User: The target is a bacterial SHSP domain-containing protein: MRGDPLWWMWAEACEMLRRAERLERHFFVPAAAREQSGWEPPVDVLEANGRIAITVALPGVRREDVGLGIEDDVLVITGERRPPRGLATARLVRMEIPFGRFVRRIRLPPGSWRLLHTEYADGCLSIVMERL

The starting binder is a nanobody: DVQLQASGGGSVQAGGSLRLSCVASQNISGYINLGWYRQVPGSQRERVALIFAGEPDYAGSVEGRFTISRDNAKNSIYLQMNNLKPEDSAVYYCRAKSPRTYWGQGTQVTVSS

The predicted pose of the binder on its target:
């Protein structure tokens, strides 16, 4: 089982597909070209002591433009990052930070969870969930 | 889907007070982004007050005069408006933002000088 070349090739193909999809969806789509399907903010997820700590990178996103909810056992972060100022009058040299609508979905492990704490600071939404 | 029912608008003299209420059709106690917006004809809807991640946040033009609050037991959001000015006249909309954005139908506030 461990030396199965088909397993290794499958794992490698899955990794290549994830890399390509991530680059295509998250870093190189102008808001005007990528209709409202949205981009996915990067996240960190840590678990310890019956708690899950989630950090969502939302650089330059205003508080009024952020939403959070739980649908079944999925934590959903939504909102919109407004376009950079001066975009209509500037020569575009490089644009790697996505703008427009965003959606990030994070499946919680099995069990009952409650929202213990949230904080929005330094361009990050911090969320702490506690197992009941 | 959540439906929001806004009420409490009306006519008042400058310096007066009104309290707006917004009742949700479903439990919104877990929402982290709730607020009030207002709109005058010919302008875009503007933010008045939010409760975001447990913290109130006010537009500069209403800070110190308006207070946003929520009552999770009643699935309600409130806006206490004191020392009203004629420029506060507008249609006021409550808003709840979760994975989706929900708006109330609006309630008219008219402040006469």
């Amino acid at each position: 089982m461990r030396g199965d070349p088909l397993w290794w090739m499958w794992a490698e193909a899955c990794e290549m597909l994830r890399r390509a999809e991530r680059l295509e969806r998250h870093f190189f789509v102008p808001a005007a070209a990528r209709e409202q399907s949205g981009w996915e903010p990067p996240v960190d997820v840590l678990e310890a002591n019956g708690r899950i700590a989630i950090t969502v990178a939302l650089p330059g996103v205003r508080r009024e433009d952020v939403g959070l909810g739980i649908e079944d056992d999925v934590l959903v972060i939504t909102g919109e990052r407004r376009p950079p100022r001066g975009l209509a009058t500037a020569r575009l040299v490089r644009m790697e930070i996505p703008f427009g609508r965003f959606v990030r979905r994070i499946r919680l492990p099995p069990g009952s969870w409650r929202l213990l704490h949230t904080e929005y600071a330094d361009g990050c939404l911090s969320i702490v969930m506690e197992r009941l | 889907d959540v439906q929001l029912q806004a009420s409490g608008g009306g006519s008042v003299q400058a310096g007066g007070s009104l309290r707006l209420s917004c009742v949700a059709s479903q439990n919104i106690s877990g929402y982290i982004n709730l607020g009030w917006y207002r709109q005058v004809p010919g302008s875009q809807r503007e933010r008045v007050a939010l409760i975001f991640a447990g913290e109130p946040d006010y537009a500069g033009s209403v800070e110190g005069r308006f207070t946003i609050s929520r009552d999770n037991a009643k699935n309600s959001i409130y806006l206490q408006m004191n020392n009203l000015k004629p420029e506060d006249s507008a249609v006021y909309y409550c808003r709840a933002k979760s994975p989706r954005t929900y708006w109330g139908q609006g309630t008219q506030v008219t402040v006469s000088s």

Where do they meet?

Advisor: All structures and binding outcomes here are computed predictions, with no assay behind them. Numbering is sequential along each chain, rather than by an antibody scheme. The nanobody covers the target's Arg63–Asp65 loop and nearby strands, including Val66–Gly69, Val76, Thr78, Thr118 and Tyr120. Each candidate is compared with the parent sequence, the best design so far, and only improvements carry forward.

User: In CDR1, Asn33 hydrogen-bonds to the target backbone at Arg63, Glu64 and Val66. What does Asn33Asp do?

Advisor: It is predicted to be very harmful, leaving no reliable pose. Aspartate lacks the amide's hydrogen-bond donor and brings negative charge to an acidic loop, probably a poor match.

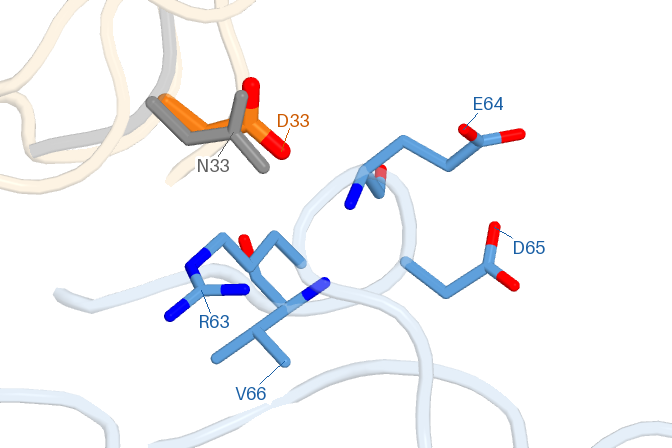
Asn33Asp is overlaid on the parent pose, with the old side chain gray, the new orange, and target Arg63–Val66 blue. Throughout, dashed lines are the polar contacts of just the one model drawn; the text counts only contacts that most of the models share.

User: In CDR3, Arg95 bonds to the backbone of target Glu64, and Ser98's backbone to target Thr78. What about Arg95His with Ser98Arg?

Advisor: The pair is predicted to be severely harmful, and the binder's placement becomes uncertain. Histidine may fall short, or arginine may crowd the strand.

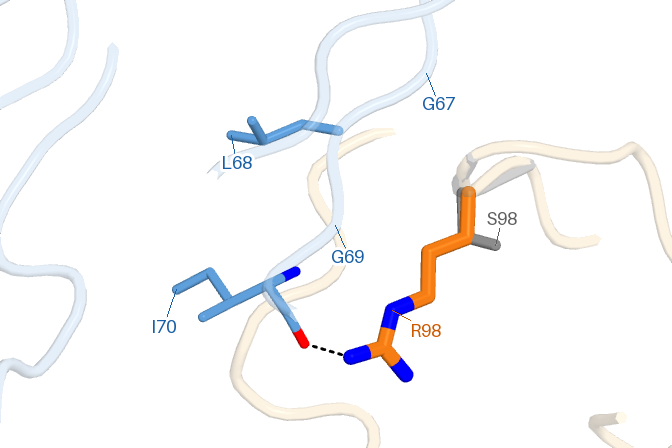
Ser98Arg is shown beside target Gly67–Ile70.

User: Phe52 in CDR2 rests against target Arg63, Val66 and Tyr120. How does Phe52Ala fare?

Advisor: It is predicted to be harmful, with no convincing complex. A methyl group probably cannot fill the ring's space.

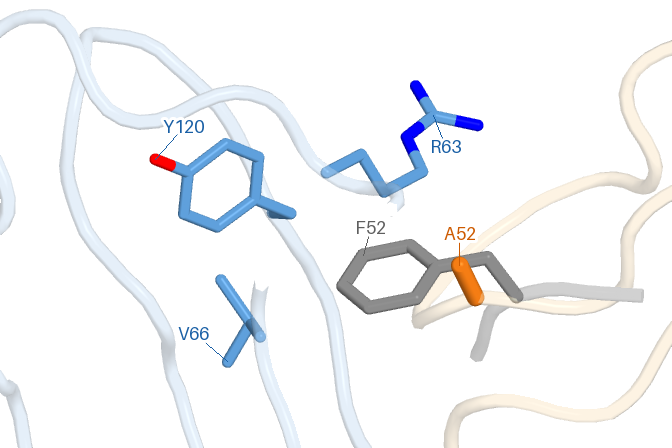
Phe52Ala appears with target Arg63, Val66 and Tyr120.

User: Lys97 in CDR3 lies along target Asp65, Val66 and Gly67. What happens with Lys97Ser?

Advisor: The prediction is strongly harmful, and no dependable pose emerges. Serine likely gives up both long-chain packing and a positive charge suited to the acidic loop.

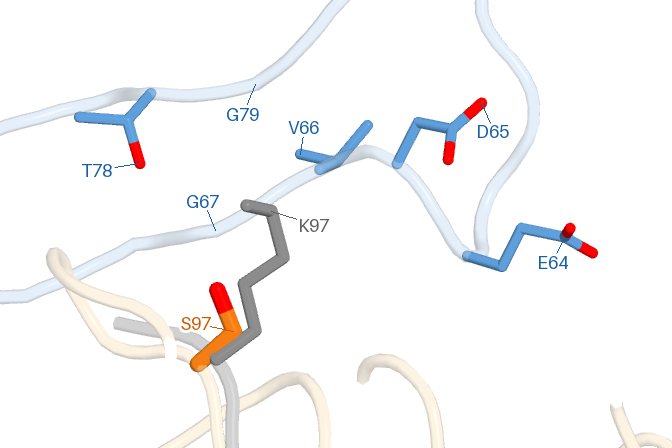
Lys97Ser is overlaid on the parent pose near target Glu64–Gly67.

User: And Lys97Thr, at that same contact?

Advisor: This too is predicted to be very harmful, with docking unresolved. Threonine's extra methyl apparently cannot substitute for lysine's reach or charge.

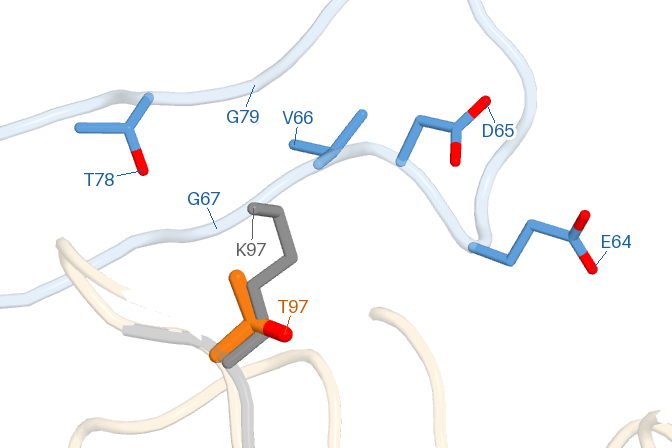
Lys97Thr is drawn with target Glu64–Gly67, Thr78 and Gly79.

User: Ala53 in CDR2 touches target Thr118. Pro99 in CDR3 touches target Gly69 and Val76, its backbone bonding to Thr78. What about Ala53Glu with Pro99Gln?

Advisor: Together they are predicted to be harmless but no better, so the parent sequence stays. Glu53 forms a salt bridge with target Arg63, contacts Glu119 and Tyr120, and bonds to Tyr120's backbone. Gln99 bonds to target Glu71 and touches Val76, but loses the Thr78 bond. Gains and losses may cancel.

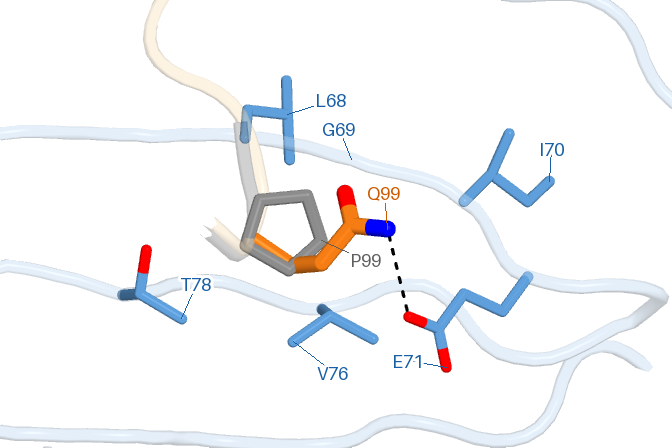
Pro99Gln is shown near target Glu71, Val76 and Thr78.

User: What if Asn33Met and Ser98Asn replace the residues bonding to the target's loop and Thr78?

Advisor: That is predicted to be highly harmful, without a trustworthy pose. Methionine cannot reproduce asparagine's hydrogen bonds, a plausible cause, though either edit could contribute.

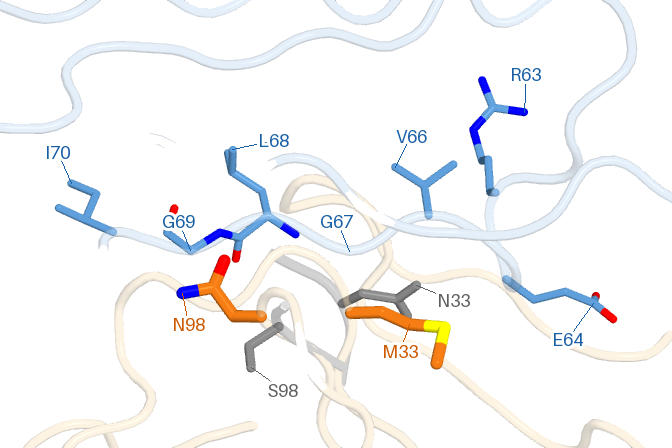
Asn33Met and Ser98Asn are overlaid on the parent pose near target Arg63, Glu64 and Val66–Ile70.

User: How about Arg95Asn alone, where arginine reaches the backbone of target Glu64?

Advisor: It is predicted to be harmful. Asn95 makes no lasting contact. Binder Lys97 takes over the bond but stops packing along target Asp65–Gly67. Binder Ser98 gains a bond to target Leu68's backbone, and binder Pro99 packs against target Thr78, apparently too little compensation.

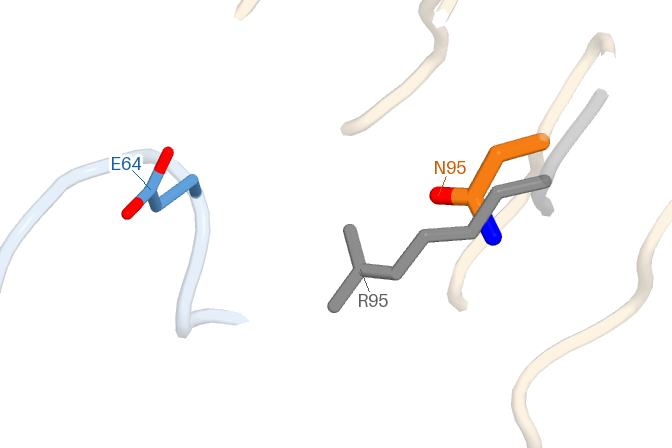
Arg95Asn appears beside target Glu64.

User: And Pro99Gly, where proline meets target Gly69, Val76 and Thr78?

Advisor: A harmful effect is predicted, with the binder's position unclear. Glycine probably loosens CDR3 and leaves nothing to lean on target Val76.

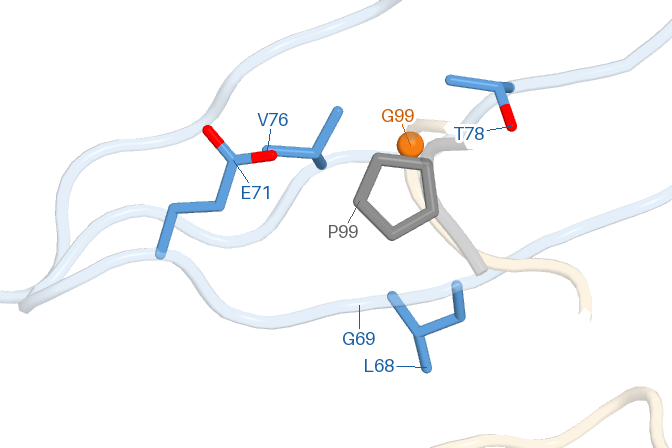
Pro99Gly is drawn near target Gly69, Val76 and Thr78.

User: Asn33Phe with Pro99Asn changes both the bonds to the target's loop and that proline contact. What follows?

Advisor: The combination is predicted to be very harmful and yields no reliable arrangement. A bulky ring without a hydrogen-bond donor likely suits the loop poorly, although its effect is not isolated.

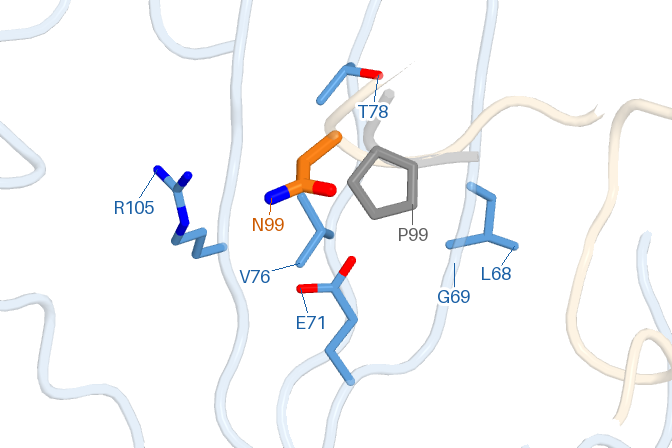
Pro99Asn is shown with target Glu71, Val76, Thr78 and Arg105.

User: Ile32 in CDR1 touches target Leu68. What about Ile32Lys, plus Pro99Lys beside target Val76?

Advisor: These are predicted to be severely harmful, leaving the pose in doubt. Both put charge against hydrophobic residues, so either could be responsible.

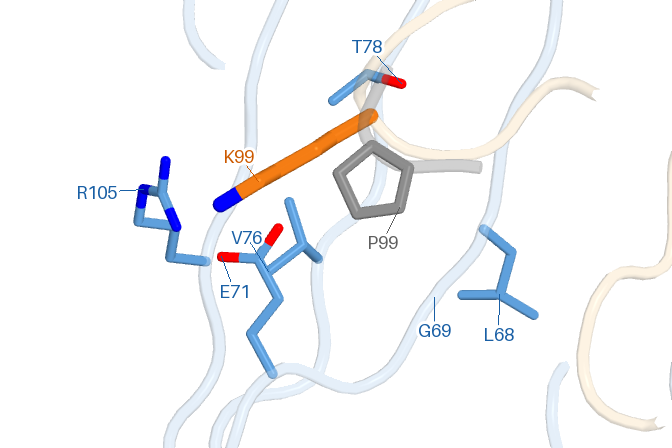
Pro99Lys is overlaid on the parent pose near target Val76, Thr78 and Arg105.

User: Suppose Phe52Leu replaces the ring against target Arg63, Val66 and Tyr120, and Ser98Gln the serine bonded to target Thr78?

Advisor: The predicted effect is very harmful, with no well-defined complex. Leucine may pack less fully than the flat ring, or glutamine may be too long.

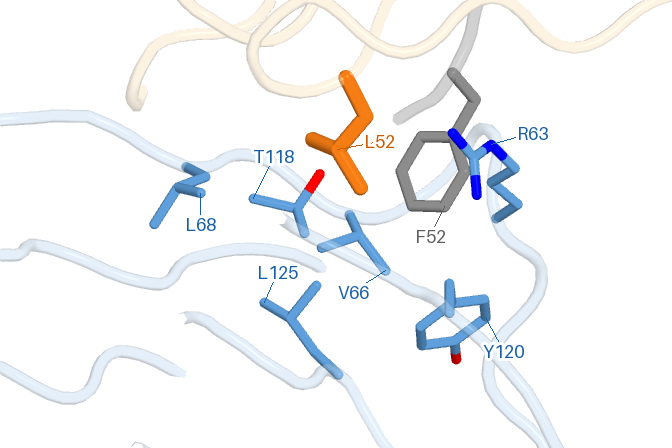
Phe52Leu appears among target Arg63, Val66, Tyr120 and Leu125.

User: Asp57 in CDR2 only grazes target Arg63. What does Asp57Glu do alongside Pro99Ala, at the contact with target Gly69, Val76 and Thr78?

Advisor: This pair is predicted to be helpful, and both edits enter the parent sequence. Glu57 still only brushes Arg63, while Ala99 keeps the Val76 contact and Thr78 bond but loses Gly69. Binder Tyr37 gains a hydrogen bond to target Glu64, and binder Leu50 meets target Arg63. The binder may settle differently, but the contacts do not show which edit matters.

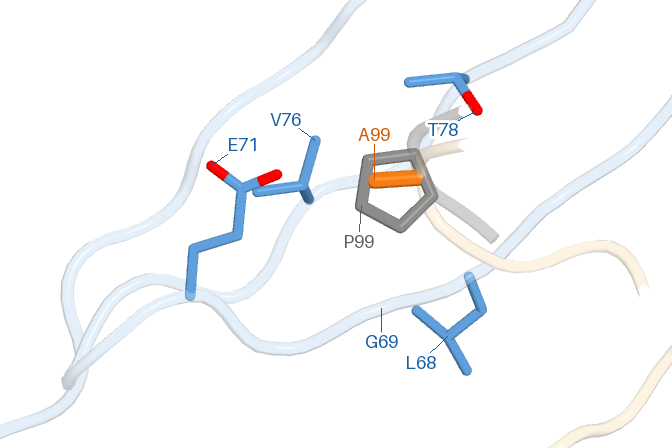
Pro99Ala is drawn beside target Gly69, Val76 and Thr78.

User: Binder Ala53 now touches target Thr118 and Glu119. How does Ala53Ile fare?

Advisor: It is predicted to be helpful and carries forward. Ile53 also reaches target Tyr120, and binder Ser98 gains a backbone-to-backbone bond with target Leu68. The larger hydrophobic side chain probably covers the strand better.

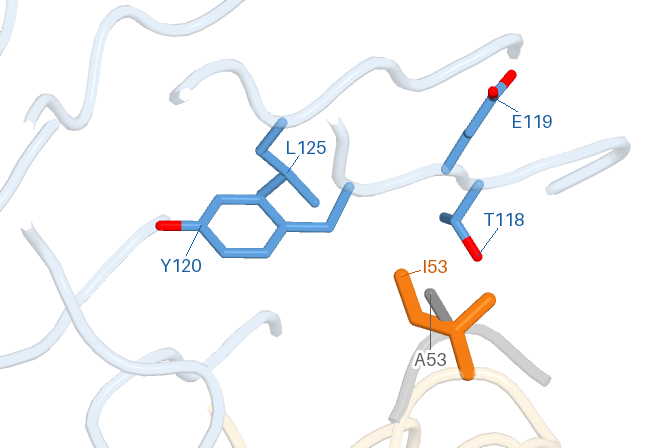
Ala53Ile is shown with target Thr118–Tyr120 and Leu125.

User: What about Ile53Leu on that strand, with Phe52Gly at the ring contacting target Arg63, Val66 and Tyr120?

Advisor: The candidate is predicted to be strongly harmful. Gly52 merely skims the target, and binder Ser98 loses its bond to target Leu68. Leu53 keeps the strand contacts and adds target Arg63 and Leu125, with further gains at binder Ile32, Asn33 and Glu55. These probably cannot replace the ring, though leucine's own effect is not separated.

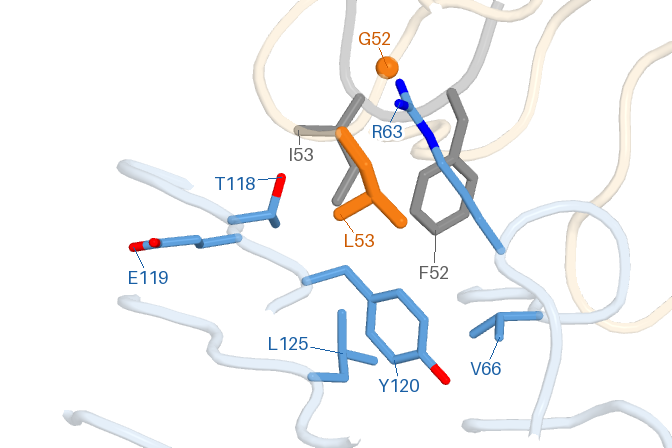
Ile53Leu and Phe52Gly appear with target Arg63, Val66 and Thr118–Tyr120.

User: Gly30 in CDR1 has no stable contact, while binder Ser98's backbone bonds to target Leu68 and Thr78. What do Gly30Asn and Ser98Thr do?

Advisor: They are predicted to be helpful, and both are kept. Asn30 lies against target Ile70 and Leu115. Thr98 retains the Thr78 bond but not the Leu68 one, and binder Ala99 loses its bond to Thr78. The wider CDR1 footprint may outweigh those losses, but neither edit is assessed alone.

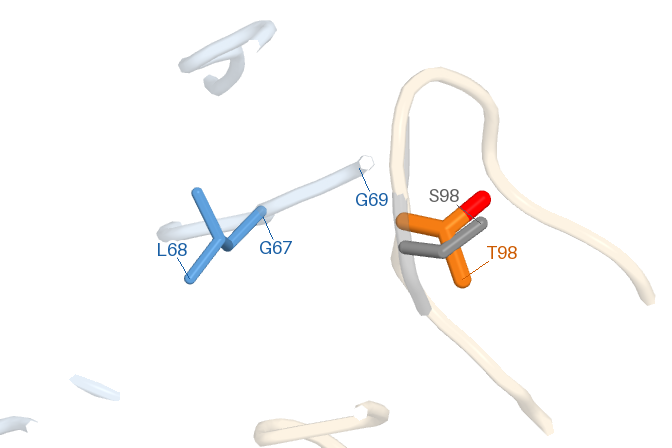
Ser98Thr is drawn beside target Gly67–Gly69.

User: Which design is best overall?

Advisor: It carries Gly30Asn, Ala53Ile, Asp57Glu, Ser98Thr and Pro99Ala: DVQLQASGGGSVQAGGSLRLSCVASQNISNYINLGWYRQVPGSQRERVALIFIGEPEYAGSVEGRFTISRDNAKNSIYLQMNNLKPEDSAVYYCRAKTARTYWGQGTQVTVSS

It is predicted to be far better than the start, with a confidently modelled interface in which binder Glu57 forms a salt bridge with target Arg63.

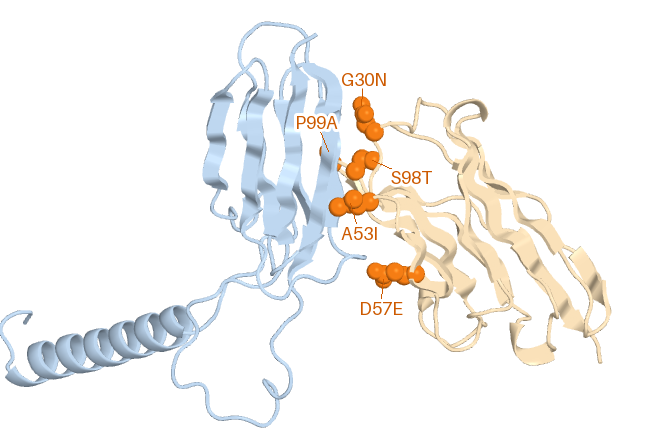
The whole complex shows the target in pale blue, the binder in pale orange, and side chains changed from the start as orange spheres.

User: What does this target want from a binder?

Advisor: The predictions favor hydrogen-bond donors and long, positive side chains around the target's acidic loop. Binder Asn33 and Arg95 hold its backbone, Lys97 lies along it, and framework Arg47, never edited, pairs with target Glu64. On the strands they favor hydrophobic packing, with an aromatic ring at binder position 52 and isoleucine at 53 and probably 32. Binder Asn30, Glu57 and the compact Thr98 and Ala99 are favored too, though only through paired edits.

They disfavor aspartate at 33, shorter side chains at 95 or 97, removing the ring at 52, and glycine at 99. Less certainly, they argue against long side chains at 98 and lysines facing target Leu68 and Val76.